Engineer: The target is the DUF6922 domain-containing protein from Candidatus Altarchaeales.

Target sequence: MKQRAKGNLPEDFRKYFWDCEFDELIMEKYPKFIAERILCFGNIKEIKWLLTKLNKDMFLKISTTSRRLDERTKNFWKIYFQNE

Starting antibody Fv, numbered sequentially along each chain: VH: QVQLTESGPGLVAPSQSLSITCTVSGFSISKSYMHWVRQPPGKGLEWLVVISRGGDTYYNSALKSRLSISKDNSKSQVFLKMNSLQTDDTAMYYCARLSFIMYWGQGTTLTVSS VL: DIELTQSPATLSVTPGDSVSLSCRASQSIKMSLHWYQQKSHESPRLLIKYDYILASGIPSRFSGSGSGTDFTLSINSVETEDFGMYFCQQSAKEQLTFGGGTKLEIK

A model of the two together, with the target as the first chain:
């Protein structure tokens, strides 16, 4: 019998998902939600991890347009992707 | 499958204490935040208390002096106790996991009446 | 404490109308606003979680929008089964709060 699917986020990210069943979060199933939480609350190392897991076009769209992010954060990523 | 079942006394006299048990199957309460929420007849939802995975507790500040929550992970049970009951404590009492995947119990009715 | 204020308290509509229900938070919250439907004598039913995520089994005529302090639940083309109470709830802090509710009723 197959075990229930387990979450695939690094354990030290649990603190950013305090109101979730963290052990059931799957990056491929909820990429926008997970990306937005990491972009809202995470530090540079969590964002680096996110860049290794998320399609670049999707990261660009989320990081520059999400209504969950403040304007300073979105402007940072707009400039970042222009200079790339 | 997931099931949350509340059981309590149904009818209690004013000034007495309430004890309600939530029995959980289908997930581990040792890895979950477990909540109690009540709803007076014809009124809105009122959050009461949560117990964290590790047993830390957080209370509705208006009711904190009268509430306590505990759990027994091995029996998969969550317990609500409430002291000094008054008639305005009459409500449906729900046990819930209010997380990314949410589960609510069916609720148990408490009537506080002389 | 984070207070949630829902408006209007009652909304009377005809099936087929599109409606928007408002929830305002007393302070800015991020990605932690949820919407429930409750019909008479039933447990609350989750509609929208974390601002915009449609819960499993919920029709696509329901959607959540907004951020910060102003949040909206939209129902595109209300159906007869949609009448009932609607509550918002925040999970930004361990101490949760619910809004006072909006009653959606038939005109």
């Amino acid at each position: 019998m197959k075990q229930r699917a387990k979450g695939n986020l690094p354990e030290d990210f649990r603190k950013y998902f305090w109101d979730c069943e963290f052990d059931e979060l799957i990056m491929e199933k909820y990429p926008k939600f997970i990306a937005e939480r990491i972009l809202c609350f995470g530090n540079i190392k969590e964002i680096k991890w996110l860049l290794t897991k998320l399609n670049k076009d999707m990261f660009l769209k989320i990081s520059t347009t999400s209504r969950r992010l403040d304007e300073r954060t979105k402007n940072f990523w707009k400039i970042y992707f222009q200079n790339e | 499958q997931v099931q949350l079942t509340e059981s309590g006394p149904g009818l209690v006299a004013p000034s007495q204490s309430l004890s309600i048990t939530c029995t959980v199957s289908g997930f581990s309460i040792s890895k979950s935040y477990m909540h109690w929420v009540r709803q007076p007849p014809g009124k809105g939802l009122e959050w009461l208390v949560v117990i964290s995975r590790g047993g830390d507790t957080y209370y509705n500040s208006a009711l904190k002096s009268r509430l306590s929550i505990s759990k027994d992970n091995s029996k998969s049970q969550v317990f609500l106790k409430m002291n000094s009951l008054q008639t305005d404590d009459t409500a449906m009492y729900y046990c819930a996991r209010l997380s990314f995947i949410m589960y609510w119990g069916q609720g148990t009715t408490l009537t506080v009446s002389s | 404490d984070i207070e949630l204020t829902q408006s209007p308290a009652t909304l009377s509509v005809t099936p087929g109308d599109s409606v928007s229900l408002s929830c305002r938070a007393s302070q800015s919250i991020k990605m932690s606003l949820h919407w429930y439907q409750q019909k008479s004598h039933e447990s609350p039913r989750l509609l929208i979680k974390y601002d915009y995520i449609l819960a499993s089994g919920i029709p696509s005529r329901f959607s959540g929008s907004g951020s910060g302090t102003d949040f909206t639940l939209s129902i595109n083309s209300v159906e007869t089964e949609d009448f009932g109470m609607y509550f918002c709830q925040q999970s930004a802090k361990e101490q949760l709060t619910f809004g006072g509710g909006t009653k959606l009723e038939i005109k």

Analyst: All structures and binding outcomes here come from computation rather than measurement.

Engineer: Using H: and L: for the antibody's heavy and light chains, and no prefix for the target, what does Y to F at position L:50 do?

Analyst: L:Y50 hydrogen-bonds to the D19 backbone and rests against D19, C20 and F33. The variant is predicted to bind worse than the starting design, which remains our template. It has no reliable pose, but since only a hydroxyl is removed, this site may prefer a ring with some polarity.

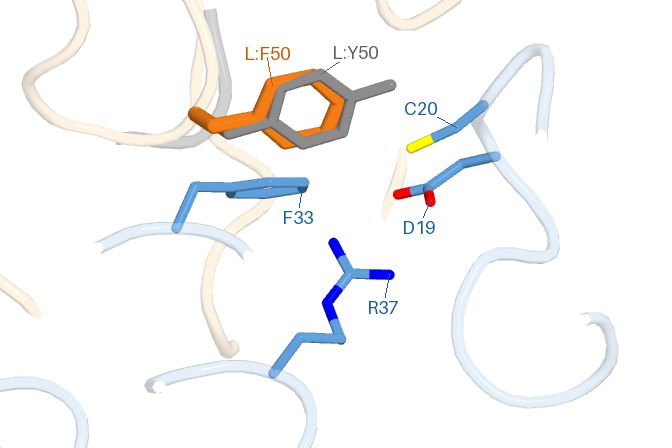
Y to F at position L:50, with the old side chain gray, the new one orange, and target residues D19, C20, F33 and R37 blue. The close-ups each come from a single predicted structure, whose polar contacts are dashed; the text goes by what most predictions agree on, which may be fewer bonds.

Engineer: And Y to H at position L:50?

Analyst: This replaces the same tyrosine beside D19, C20 and F33. Predicted affinity is higher, and the variant becomes the template. L:H50 keeps only the F33 contact, so the bond to D19 is dispensable. A smaller, polar ring may sit more comfortably here.

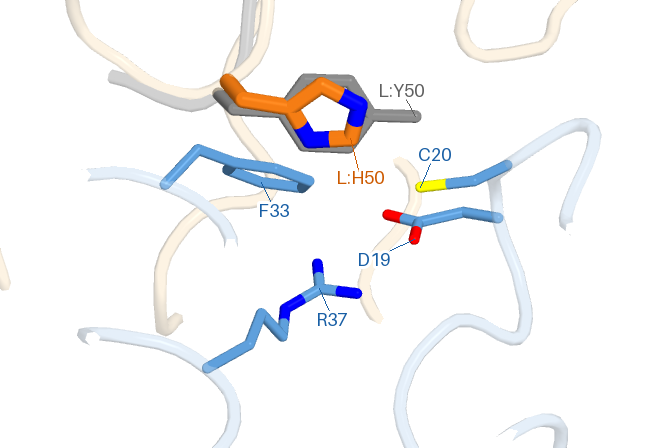
Y to H at position L:50, near D19, C20, F33 and R37.

Engineer: What about S to L at position H:99 with S to F at position L:91?

Analyst: H:S99 hydrogen-bonds to D19 and E21, and L:S91 to W18 and D19. The pair is expected to hurt badly, and the template stays. No dependable pose emerges. Bulky hydrophobic groups probably crowd this acidic loop, though either mutation could be responsible.

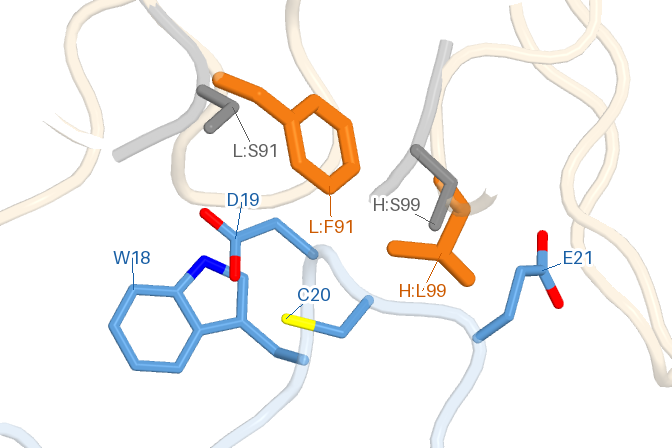
S to L at position H:99 and S to F at position L:91, overlaid on the template's pose beside W18 through E21.

Engineer: Y to F at position H:33, plus R to F at position H:53?

Analyst: H:Y33 grazes W18, while H:R53 lies against R14 despite their shared positive charge. This variant is far inferior by the score and is dropped. Removing a possible repulsion is not enough here, and without a trustworthy pose, contacts cannot explain the loss.

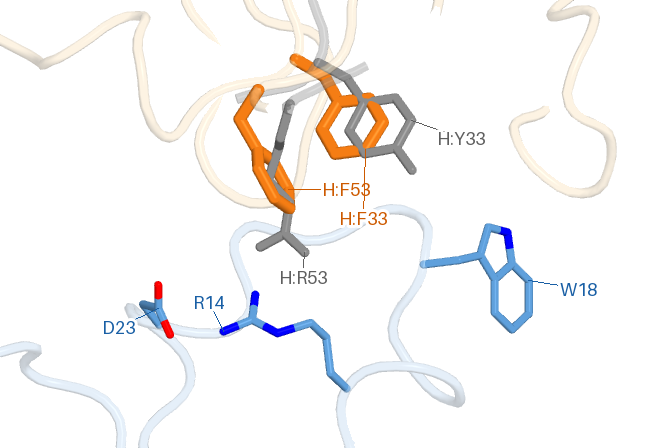
R to F at position H:53 and Y to F at position H:33, with R14, W18 and D23.

Engineer: How do F to Y at position H:100 and I to A at position H:101 fare?

Analyst: H:F100 nestles against C20, L25, Y30 and F33, and H:I101 brushes E24. Predicted affinity is about the same, so the template stands. H:Y100 trades F33 for E21 and hydrogen-bonds to Y30, while L:S32 gains a bond to D19. New hydrogen bonds may merely repay the cost of displacing water.

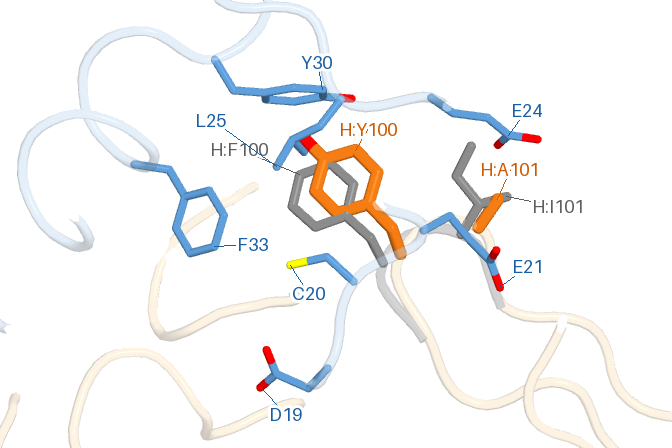
F to Y at position H:100 and I to A at position H:101, around C20, E21, E24, L25 and Y30.

Engineer: Take S to G at position H:28 with R to N at position H:97.

Analyst: H:S28 has no lasting contact. H:R97 forms salt bridges with E21 and E24 but sits near the positive R4. The variant is level by the score and is not kept. H:N97 hydrogen-bonds to E21, and L:S32 to R37. Those bonds and reduced repulsion may offset the lost salt bridges.

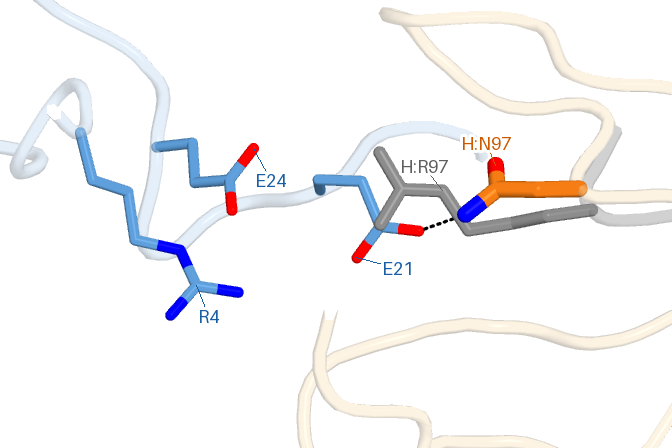
R to N at position H:97, with R4, E21 and E24.

Engineer: What happens with Y to Q at position H:33 and A to F at position L:92?

Analyst: Both old residues only skim W18. Together the mutations are expected to help, and both enter the template. H:Q33 hydrogen-bonds to the W18 backbone, and L:F92 packs against that tryptophan. Engaging both its polar backbone and its broad ring plausibly explains the gain, though the credit cannot be divided.

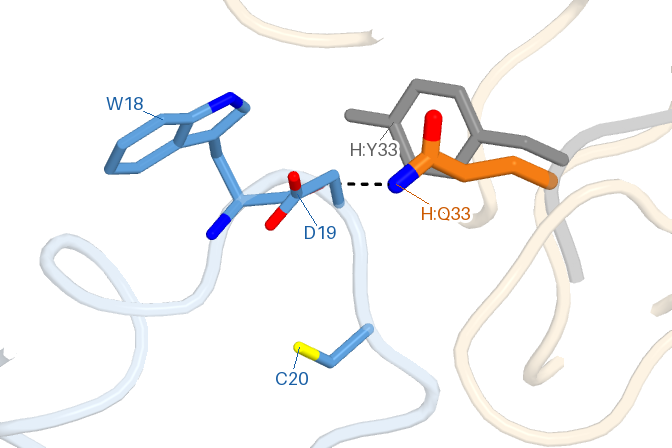
Y to Q at position H:33, beside W18, D19 and C20.

Engineer: R to K at position H:53 and Y to W at position L:52?

Analyst: H:R53 is near R14. L:Y52 lies against K32 and R68 and hydrogen-bonds to E36 and the F33 backbone. Predicted affinity is much lower, so neither is retained. The pose is uncertain, but tryptophan is larger and lacks the hydroxyl, which may spoil that fit. The lysine could also contribute.

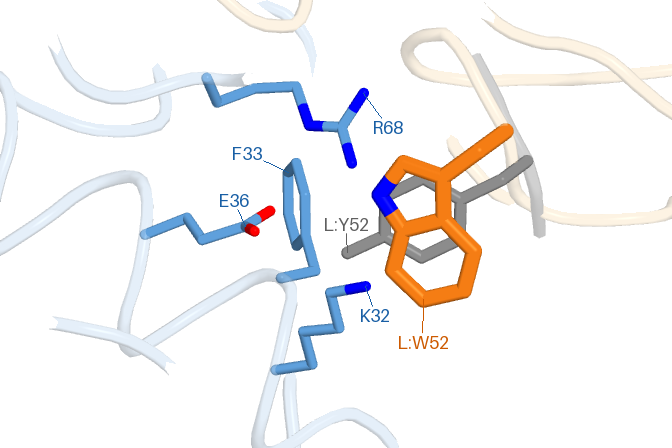
Y to W at position L:52, among K32, F33, E36 and R68.

Engineer: What of S to N at position H:32 alone?

Analyst: H:S32 makes only glancing contact with E21. The mutation is expected to make little difference and is left out. Asparagine is just as peripheral, which may be why. Nearby, the H:F100 backbone gains a hydrogen bond to E21 while H:S99 loses its packing there.

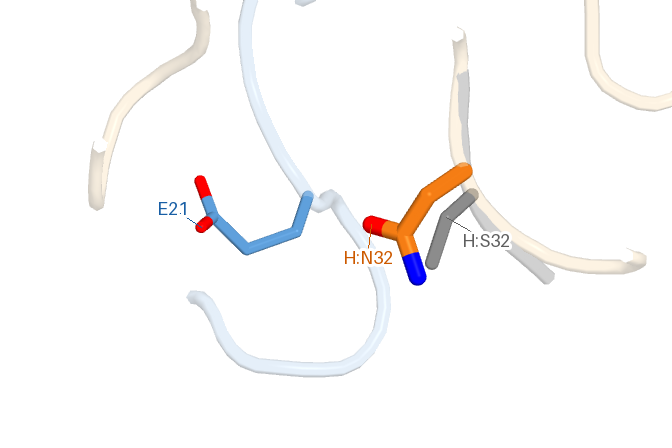
S to N at position H:32, next to E21.

Engineer: And on the other chain, S to I at position L:32?

Analyst: L:S32 hydrogen-bonds to R37 in the template. The variant is predicted to bind far worse and is discarded. It cannot be placed with confidence, but isoleucine has no hydroxyl to offer R37, and its branched bulk may not fit.

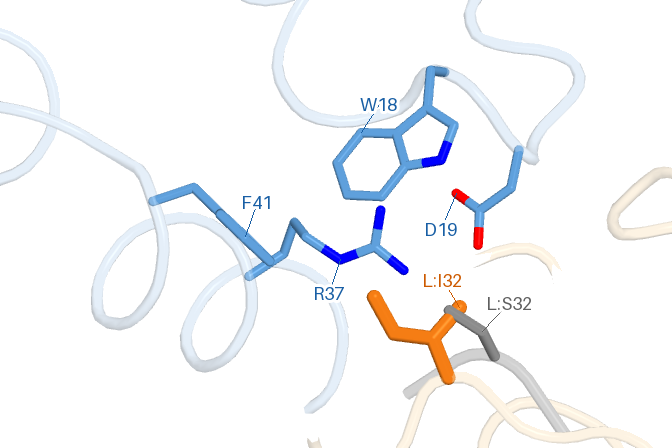
S to I at position L:32, with W18, D19, R37 and F41.

Engineer: Consider L to A at position H:98 with M to S at position L:31.

Analyst: H:L98 brushes D19. L:M31 spreads across E36, R37, C40, F41 and R68, with its backbone bonded to R37. The variant is superior by the score and becomes the template. H:A98 now meets E21, and L:S31 rests on F33 and R37, keeping the backbone bond. H:S32 gains a hydrogen bond to E21 and L:K49 one to Y30, while H:S99 loses contacts with E21 and H:F100 with F33. The smaller side chains may let the interface resettle.

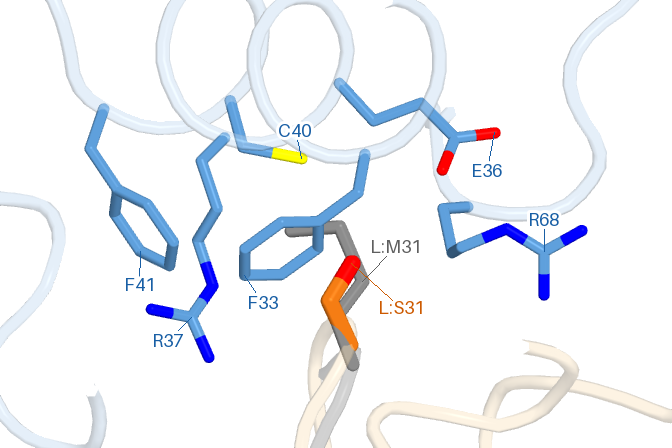
M to S at position L:31, with F33, E36, R37, C40, F41 and R68.

Engineer: S to G at position H:99 and K to I at position L:30?

Analyst: H:S99 now leans on D19, while L:K30 touches F41 and hydrogen-bonds to the R68 backbone. This variant is predicted to bind better, and both mutations carry forward. H:G99 makes a backbone-to-backbone hydrogen bond with D19, and L:I30 covers C40, F41 and R68. Glycine may allow a closer approach, and isoleucine may suit the hydrophobic patch, but neither is tested alone.

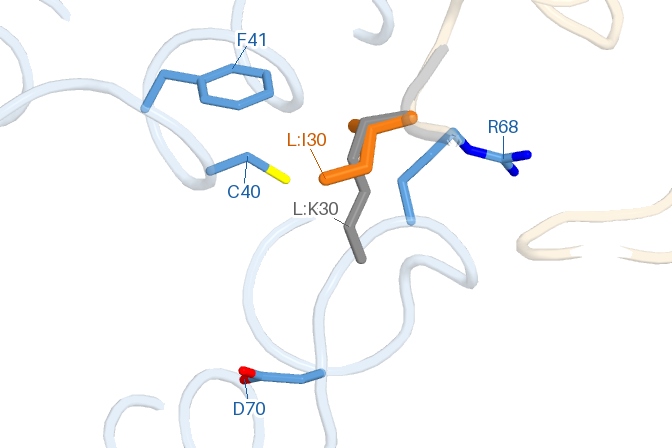
K to I at position L:30, near C40, F41, R68 and D70.

Engineer: How about F to T at position H:100 with K to T at position L:93?

Analyst: H:F100 now packs only against C20, and L:K93 has no stable partner. Predicted affinity hardly moves, leaving the template unchanged. H:T100 hydrogen-bonds to the D19 backbone, perhaps compensating for the lost packing, and L:T93 remains unengaged.

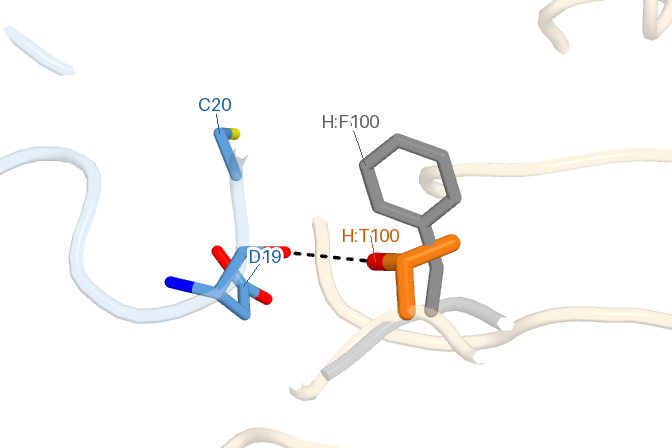
F to T at position H:100, beside D19 and C20.

Engineer: F to L at position H:100 with S to G at position L:91?

Analyst: H:F100 touches C20. L:S91 bonds to W18 through its backbone and also hydrogen-bonds to D19. The pair is expected to hurt greatly and is set aside, with no credible pose. Since H:100 tolerates other substitutions, losing the serine side chain is the likelier cause.

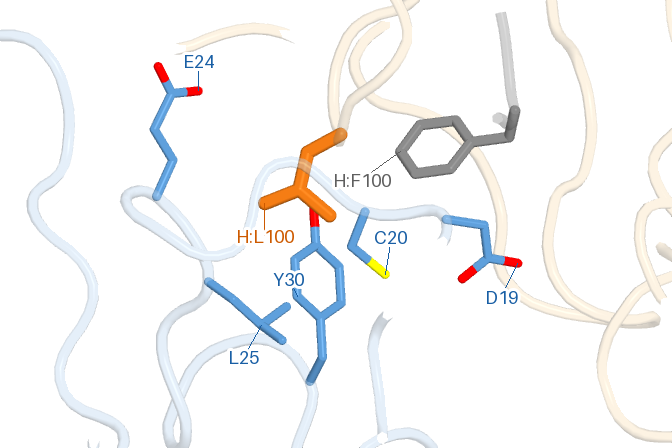
F to L at position H:100, overlaid on the template's pose near D19, C20, E24, L25 and Y30.

Engineer: What if F to T at position H:100 comes with K to S at position H:31?

Analyst: H:F100 rests on C20, and H:K31 only skirts E21 and D23. The variant is predicted to bind about equally well, so the template holds. H:T100 just grazes D19 here, and H:S31 grazes E21. The aromatic ring appears to add little in this template.

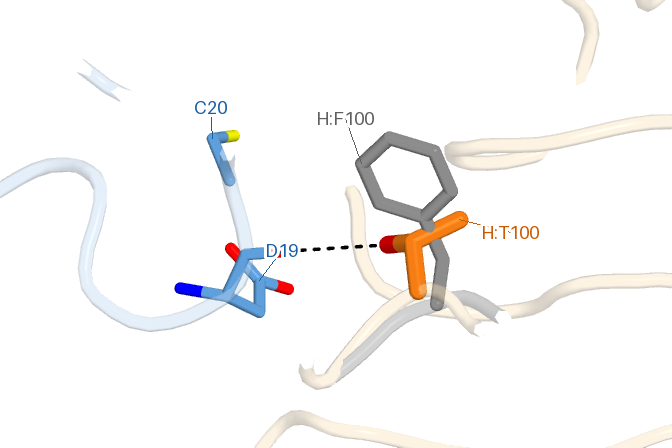
F to T at position H:100, with D19 and C20.

Engineer: I to Y at position L:30 and H to F at position L:50?

Analyst: L:I30 covers C40, F41 and R68, and L:H50 sits against F33. By the score this is far inferior, and it is not adopted. No reliable pose is available. The result agrees with the earlier phenylalanine at L:50, though tyrosine may also be too large for L:30.

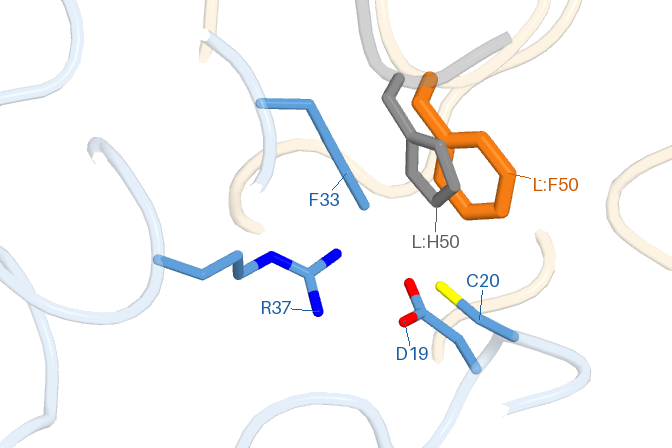
H to F at position L:50, near D19, C20, F33 and R37.

Engineer: A to Y at position H:98, together with S to Q at position L:31?

Analyst: H:A98 contacts E21, and L:S31 contacts F33 and R37. Predicted affinity is lower, so the small residues stay. L:Q31 adds hydrogen bonds to F33, E36 and R37, but H:Y98 scarcely reaches E21, and H:S32 loses its bond there. Larger side chains may gain contacts on the helix at the loop's expense.

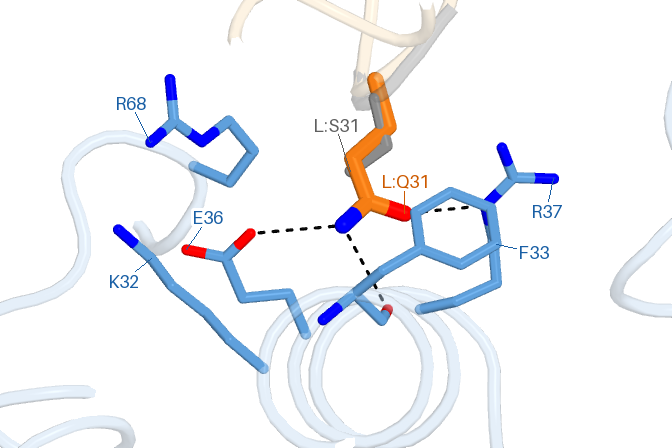
S to Q at position L:31, among K32, F33, E36, R37 and R68.

Engineer: And S to H at position L:91 with F to L at position L:92?

Analyst: L:S91 bonds to W18 and D19, and L:F92 lies against W18. The variant is predicted to bind much worse and is rejected. Its placement is unresolved. Every replacement of L:S91 accompanies a large loss, suggesting that its small size and hydroxyl both matter, although each comes with a second mutation.

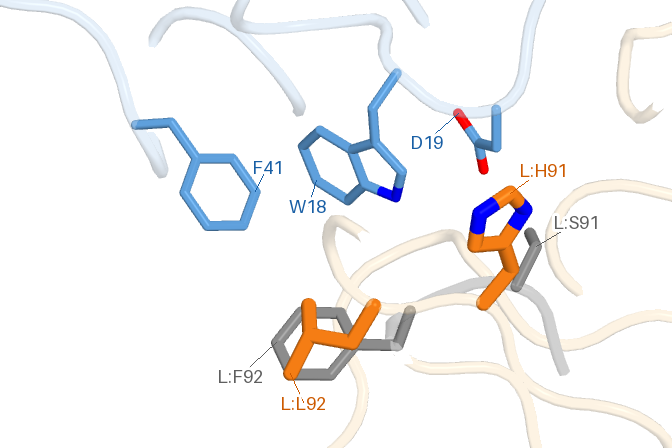
S to H at position L:91 and F to L at position L:92, with W18, D19 and F41.

Engineer: Which design is best overall?

Analyst: The current template, which is predicted to bind far better than the start. It carries H:Q33, H:A98, H:G99, L:I30, L:S31, L:H50 and L:F92, and its interface is modelled with confidence.

Final sequence: VH: QVQLTESGPGLVAPSQSLSITCTVSGFSISKSQMHWVRQPPGKGLEWLVVISRGGDTYYNSALKSRLSISKDNSKSQVFLKMNSLQTDDTAMYYCARAGFIMYWGQGTTLTVSS VL: DIELTQSPATLSVTPGDSVSLSCRASQSIISSLHWYQQKSHESPRLLIKHDYILASGIPSRFSGSGSGTDFTLSINSVETEDFGMYFCQQSFKEQLTFGGGTKLEIK

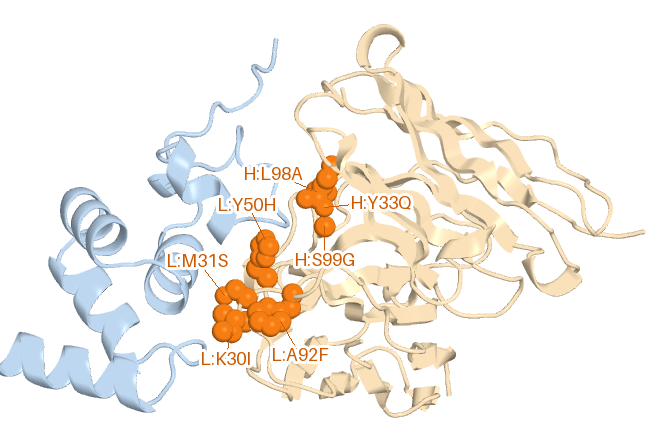
The final complex, with the target pale blue, the binder pale orange and side chains that differ from the start as orange spheres.

Engineer: What does this target want from a binder?

Analyst: Along the loop from W18 to E21, the predictions favor small residues and hydrogen bonds: L:S91 and H:G99 at D19, H:A98 and H:S32 at E21, and H:Q33 at the W18 backbone, with aromatic L:F92 against W18. H:R97 supplies salt bridges to E21 and E24, though it appears replaceable, as does H:F100.

On the helix from K32 to F41, they favor a compact polar ring at L:50 against F33, serines at L:31 and L:32 near R37, tyrosine at L:52 bonding to E36, and a medium hydrophobic side chain at L:30 over C40 and F41. Acidic L:D51 pairs with nearby R68.

They disfavor phenylalanine at L:50 and isoleucine at L:32. Less certainly, since those mutations come in pairs, they also disfavor replacing L:S91, L:Y52 or H:R53, and adding bulk at H:98, H:99 or L:31. Overall, a close fit to both loop and helix seems to matter more for predicted affinity than extra contacts on either one.